# Nanobody design review: a Variovorax DUF1653 protein

The target was a DUF1653 domain-containing protein from an unclassified Variovorax.

Target sequence: MLTAVPTYFRHTDGGIYALTCFGKHTEDASNVVVYRHVWPFEPDTWVRPASEWLSRFKHIPEAEVIKALKGDREAAQAAITAAKAKRRAAAASQ

Starting nanobody, numbered sequentially along the chain: EVQLVESGGGVVQPGGSLRLSCVASRITGPLLMMAWYRQTPGNQRDWLATILLSGLTDYADSVKGRFTVSRDNAKNTVYLQMNSLRPEDTALYYCRDYSSGYWGQGTLVTVSS

In silico complex, binder last:
């Protein structure tokens, strides 16, 4: 059996997530990835199409996660909120 | 349960090239997300590269530009092309199927003059 050591990823907006598992969407059998938020917002579990994973997420080592957890949570939250707003404004202009 | 078999390892001189293969069998669905790792004695396995079923890829900085991951979905095979090999690339190389969490048994690469 494999270890339970988490595999961590950073989203393009800056948040840190851990990969949980893969599944199938019941309505169309499409493949999905299940993942959870780690930093800097509250824990939550999310699902997205598996085909999109590497367009949004980059593998990061655990050492980077440990460093982030010691950082300024509110500053990180503000930076990510701003990045999300900028990305959404750009998408709306299309 | 999925079975992964790596091959293509061997002894090569610095600056040389090798191509590794990872053949998957006993699968119950498509290989959605596959990765290559390597391990030296006494250390944790280091992530090298990931490839999605779609062909999207990502690489660790230490190998970017030298290693290329690819796949042949008809053969359930993932490849790692390794160029400009260095002595520090000497390791046991593993593939991993993220859907099942399983690893292969590894193939040894030795880079020495």
């Amino acid at each position: 059996m494999l270890t339970a050591v988490p595999t961590y990823f950073r989203h393009t907006d800056g948040g840190i997530y851990a990969l949980t598992c893969f599944g199938k969407h019941t309505e169309d059998a499409s493949n999905v990835v299940v993942y959870r938020h780690v930093w800097p917002f509250e824990p939550d579990t999310w699902v997205r199409p598996a085909s999109e994973w590497l367009s949004r997420f980059k593998h990061i080592p655990e050492a980077e996660v440990i460093k982030a957890l010691k950082g300024d949570r509110e500053a990180a939250q503000a930076a990510i909120t701003a990045a999300k707003a900028k990305r959404r404004a750009a998408a709306a202009s299309q | 349960e999925v079975q992964l078999v790596e091959s293509g390892g061997g002894v090569v001189q610095p600056g040389g090239s090798l191509r590794l293969s990872c053949v998957a069998s006993r699968i119950t669905g498509p290989l959605l997300m596959m990765a290559w790792y390597r391990q030296t004695p006494g250390n944790q396995r280091d992530w090298l590269a990931t490839i999605l079923l779609s062909g999207l890829t990502d690489y660790a900085d230490s190998v970017k530009g030298r290693f290329t991951v690819s796949r042949d979905n008809a053969k359930n095979t993932v490849y790692l092309q390794m160029n400009s090999l260095r002595p520090e690339d000497t390791a046991l190389y593993y593939c991993r199927d993220y859907s099942s969490g399983y690893w292969g048994q590894g193939t040894l690469v030795t880079v020495s003059s």

Every structure and outcome here was computed, and none rests on a binding measurement.

## CDR1 and the surface around the target's F22

The first mutant, L32D+L56T+S99E, had a much weaker modelled interaction than the starting design. The binder's L32, in CDR1, had rested against the target's F22 and N31. L56 in CDR2 had only grazed the target's S51, L54 and S55, and S99 in CDR3 had grazed F22. The mutant could not be placed on the target with confidence. Putting two carboxylates near a phenylalanine ring was a plausible cause, since charged groups are costly to strip of water, but no single mutation could be blamed. The starting design remained the current lead.

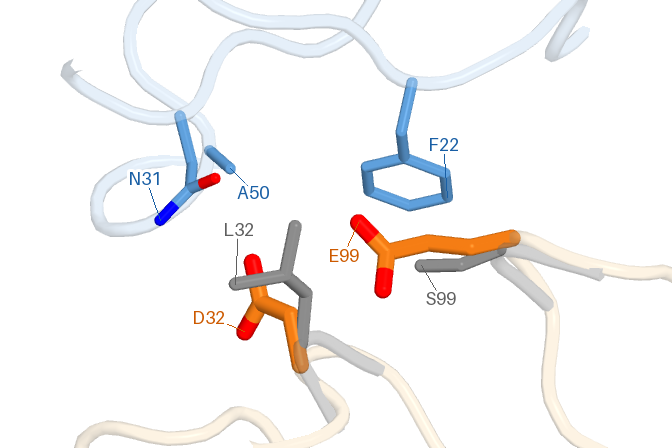
L32D and S99E laid onto the earlier pose near the target's F22, N31 and A50, with old side chains in gray, new ones in orange and target residues in blue. The close-ups each come from a single predicted structure, whose polar contacts are dashed; the text counts only contacts that most of the models share.

With L32Q alone, the modelled interaction got weaker. The leucine's contacts with the target's F22 and N31 gave way to an uncertain binding position. Glutamine is uncharged and could in principle hydrogen-bond to an asparagine, so the result suggested that a nonpolar surface against F22 mattered more here than a polar partner for N31. Leucine was retained.

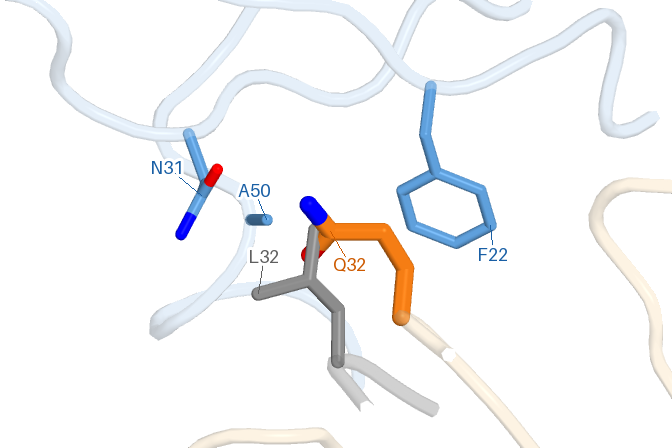
L32Q shown with the target's F22, N31 and A50.

M33D, at the next CDR1 position, weakened the modelled interaction. The binder's methionine had lain against the target's F9, F22 and W53, and the aspartate mutant had no reliable pose. A flexible, sulfur-containing side chain fits well among aromatic rings. Aspartate is shorter and charged, so it probably left space unfilled while bringing a carboxylate into a hydrophobic site. The mutation was dropped.

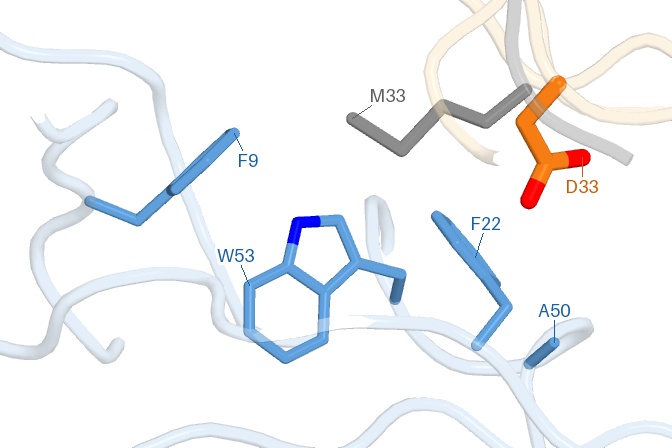
M33D laid onto the earlier pose, with the target's F9, F22, A50 and W53.

## CDR2 and CDR3 against the helix and strands

D58L made the modelled interaction much weaker. The binder's D58, in CDR2, had touched L54 on a target helix and formed a salt bridge with the target's K58 on a nearby strand. With leucine there, the prediction did not settle on a trustworthy arrangement. Leucine might have suited L54, but it could not pair with a lysine, which pointed to the charge as the valuable part of this residue. Aspartate stayed.

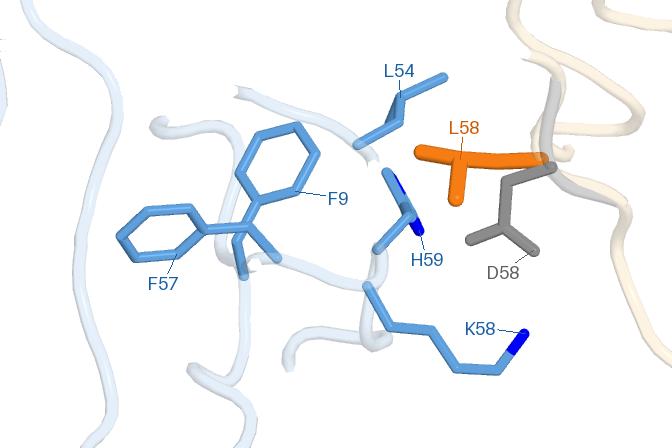
D58L laid onto the earlier pose, with the target's F9, L54, F57, K58 and H59.

Y98I in CDR3 also gave a much weaker modelled interaction. The binder's tyrosine had covered the target's strand residues T7, L19 and F22, whereas the isoleucine mutant's placement was doubtful. Hydrophobic character alone was evidently not enough. Isoleucine branches right beside the backbone and has less reach, and either feature may have made it a poor fit. The starting design was still the current lead.

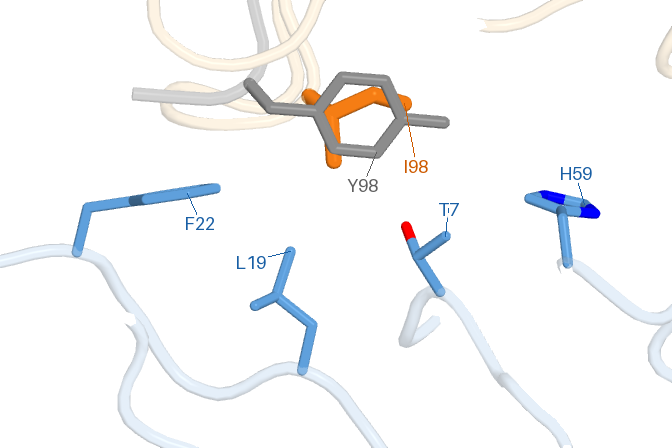
Y98I shown with the target's T7, L19, F22 and H59.

L52M in CDR2 strengthened the modelled interaction. The binder's leucine had met S51, W53 and L54 on the target helix, and methionine kept W53 and L54 while giving up S51. Elsewhere, the binder's D58 gained a hydrogen bond to the backbone of the target's H59. An unbranched, flexible side chain may have let CDR2 settle more comfortably against the helix, since the gain did not come from touching more of it. This mutant became the current lead.

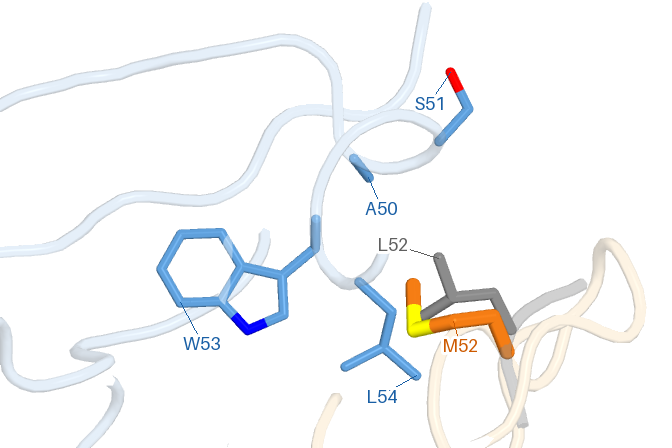
L52M shown with the target's A50, S51, W53 and L54.

After R96K in CDR3, the modelled interaction was essentially unchanged. The binder's arginine had hydrogen-bonded to the target's T7, while lysine only brushed it. That bond therefore seemed to contribute little, at least when the positive charge and a long side chain were preserved. The current lead kept its arginine.

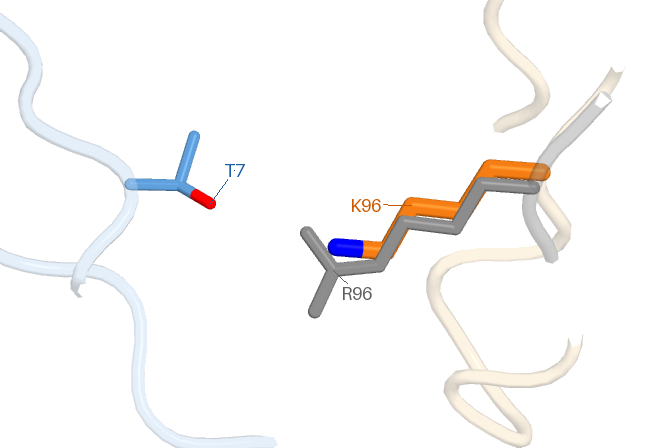
R96K shown with the target's T7.

The modelled interaction got weaker with Y98M. In the current lead, the binder's Y98 lay against the target's T7 and L19, and methionine held only T7. The binder's S99 moved into firmer contact with the target's F22, but the hydrogen bond from its D58 to the target's H59 backbone disappeared. As with isoleucine, a nonpolar replacement did not match tyrosine, perhaps because it fitted this partly polar surface less well. The mutation was not carried forward.

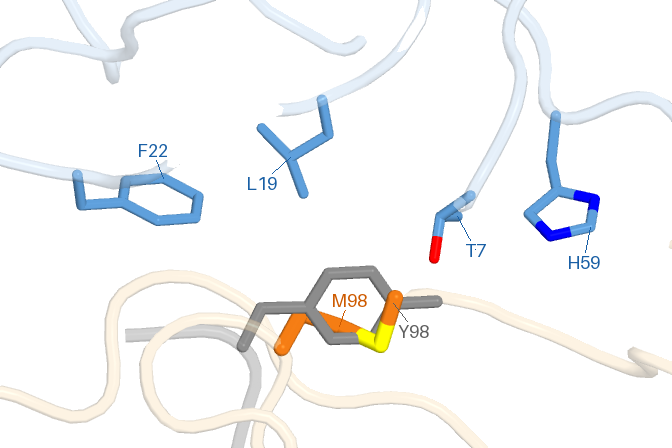
Y98M shown with the target's T7, L19, F22 and H59.

T50L in CDR2 left the modelled interaction much weaker. The binder's threonine had sat against the target's L54, and the leucine mutant yielded no dependable complex. Although pairing leucine with leucine is chemically reasonable, the larger side chain may have lacked room, or the threonine may have helped hold the binder's local structure. Position 50 remained threonine.

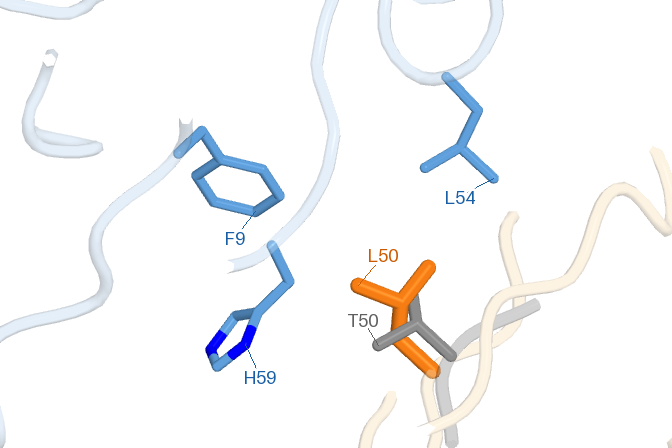
T50L shown with the target's F9, L54 and H59.

D58P produced a much weaker modelled interaction as well. In the current lead, the binder's aspartate touched the target's L54, paired with its K58 and hydrogen-bonded to its H59 backbone. The proline mutant could not be confidently positioned. Proline has no carboxylate and also restricts the backbone. Together with D58L, this supported the inference that the acidic side chain helped anchor CDR2, and aspartate was again retained.

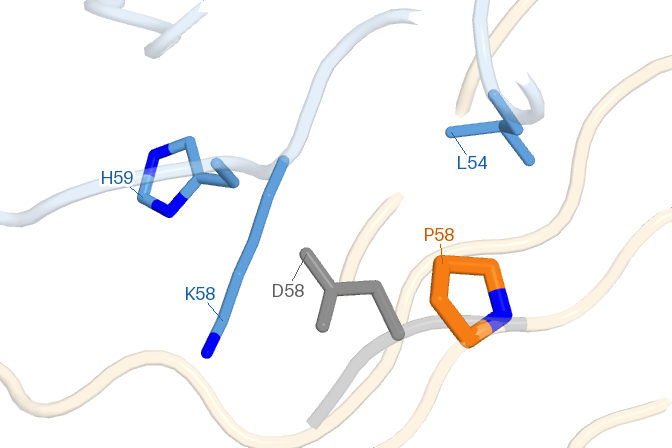
D58P shown with the target's L54, K58 and H59.

## Positions around the target's aromatic patch

For M33Q+Y59F+Y98H, the modelled interaction was much weaker. In the current lead, the binder's M33 contacted the target's F9, L19, F22 and W53, its Y98 contacted T7 and L19, and its Y59 in CDR2 had no consistent partner. The mutant's binding geometry was unresolved. A polar amide at position 33 was a reasonable suspect given the M33D result, but the histidine or the phenylalanine could also have contributed. The L52M design remained the current lead.

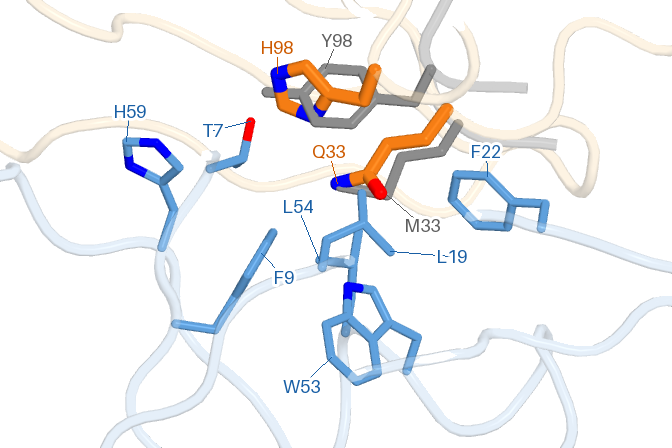
M33Q and Y98H shown with the target's T7, F9, L19, F22, W53, L54 and H59.

L32I made the modelled interaction stronger. The binder's isoleucine lay against the target's F22 and N31, just as leucine had, so the contacts alone did not explain the gain. Its different branching may have improved the fit while preserving the nonpolar character that glutamine and aspartate lacked. The hydrogen bond between the binder's D58 and the target's H59 backbone was lost, suggesting that it was dispensable. The design carrying L32I+L52M became the current lead.

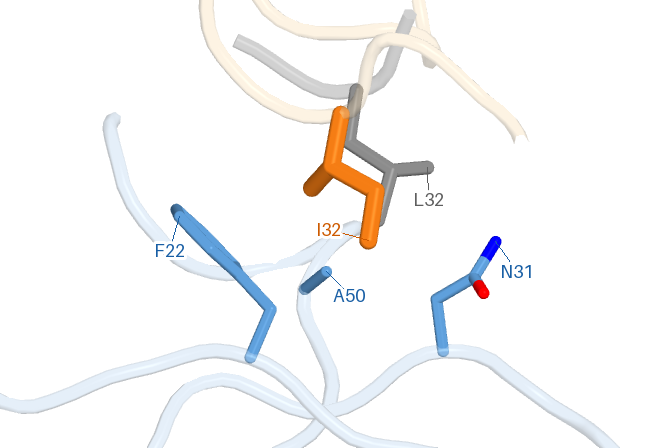
L32I shown with the target's F22, N31 and A50.

With Y59F+Y98Q+S99G, the modelled interaction grew stronger. Position 59 of the binder made a backbone hydrogen bond to the target's K58 both before and after, which did not require the tyrosine hydroxyl. The binder's Y98 had rested on the target's T7, L19 and F22, whereas glutamine only skimmed them. G99 grazed F22 as serine had, and the binder's L56 lost its packing against the target's L54.

These lighter contacts did not account for the improvement, and no one mutation could be credited. Glycine may have allowed CDR3 to relax into a shape that suited glutamine. At least in this combination, position 98 did not need an aromatic ring. All three mutations were carried into the current lead.

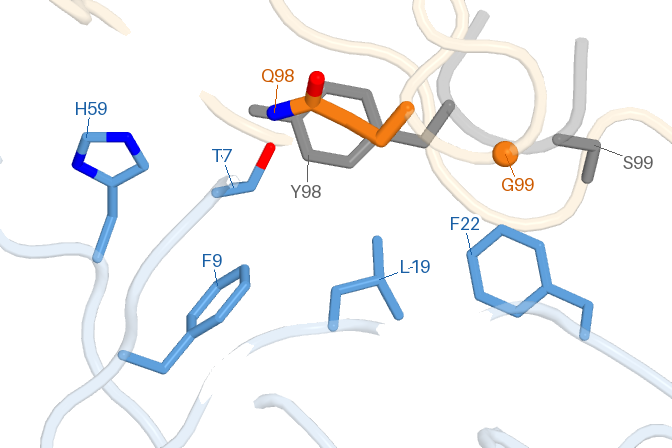
Y98Q and S99G shown with the target's T7, F9, L19, F22 and H59.

## The margins of CDR2 and CDR3

T57L+G99D+G101F weakened the modelled interaction sharply. The binder's T57 had made only glancing contact with the target's L54, as had G99 with F22, and G101 had no regular partner. No credible pose emerged for the mutant. Replacing two glycines could have constrained CDR3, and an acid at position 99 echoed the first mutant, although neither effect was tested alone. The current lead was unchanged.

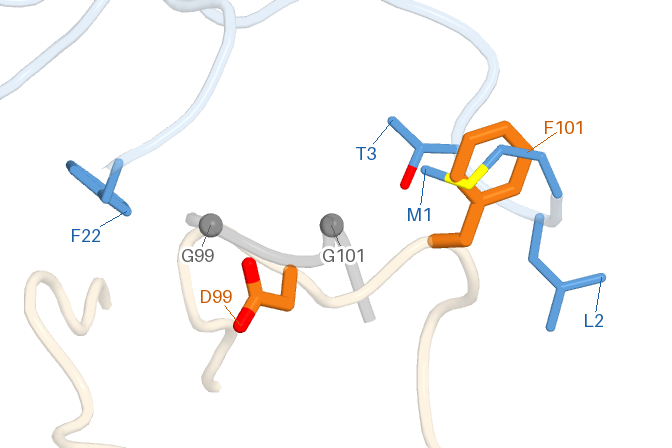
G101F and G99D laid onto the earlier pose, with the target's M1, L2, T3 and F22.

The modelled interaction of L53I+S100L+G101D was much weaker. The binder's position 53 lightly touched the target's N31 with either side chain, and position 100 stayed out of sustained contact. D101, unlike the glycine it replaced, met the target's A4 and hydrogen-bonded to the backbone of V5. The binder's M33 also gained contact with the target's L19. These additions left the decline unexplained, though strain in CDR3 or an exposed leucine might have offset them. None of the mutations was kept.

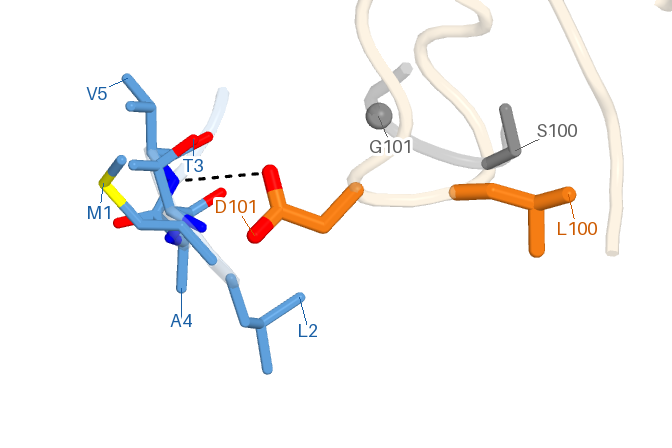
G101D and S100L shown with the target's M1, L2, T3, A4 and V5.

L56T+F59I+G101D gave a much weaker modelled interaction, and the binder adopted a different pose. Its L56 had skirted the target's S51 and L54, but T56 hydrogen-bonded to E62 and lay against I66. The backbone bond from binder position 59 to the target's K58 was gone. D101, at a previously unengaged position, formed a backbone hydrogen bond with the target's E42 and a salt bridge with R73, while sitting near E42's own negative charge. These new contacts belonged to another arrangement and apparently did not compensate for leaving the original one. The mutant was set aside.

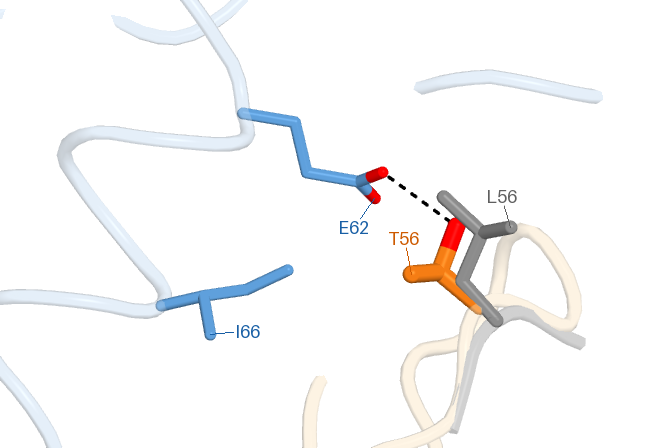
L56T with the old binder laid onto the new pose, beside the target's E62 and I66.

## What the predictions favored

The best design carried L32I+L52M+Y59F+Y98Q+S99G. Its modelled interaction was much stronger than that of the starting design, and its interface was predicted with confidence.

Final sequence: EVQLVESGGGVVQPGGSLRLSCVASRITGPLIMMAWYRQTPGNQRDWLATIMLSGLTDFADSVKGRFTVSRDNAKNTVYLQMNSLRPEDTALYYCRDQGSGYWGQGTLVTVSS

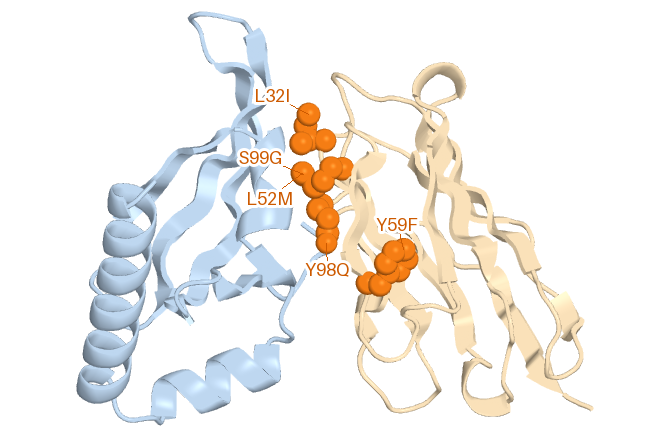
The whole final complex, with the target in pale blue, the binder in pale orange and side chains that differ from the start as orange spheres.

The predictions favored nonpolar side chains against the target's aromatic patch, with the binder's I32 on F22 and N31 and its M33 among F9, F22 and W53. Against the helix at the target's L54, they preferred methionine to leucine at binder position 52 and the small threonine to leucine at 50. The clearest polar requirement was the binder's D58, paired with the target's K58.

Around this core, the binder's W47 rested on the target's H59, and its F59 made a backbone bond to the target's K58. Binder position 96, beside the target's T7, accepted arginine or lysine. The binder's K64 remained near the positive charge of the target's K58, a possible repulsion that was never tested. Q98 and G99 were supported only as a set with F59.

The predictions argued against polar or charged replacements at binder positions 32 and 33, removal of the acid at 58, added bulk at 50, and isoleucine or methionine at 98. Every mutant with an acid at 99, threonine at 56 or a replacement for G101 also had a much weaker modelled interaction, although each carried other mutations, so those cautions were less certain.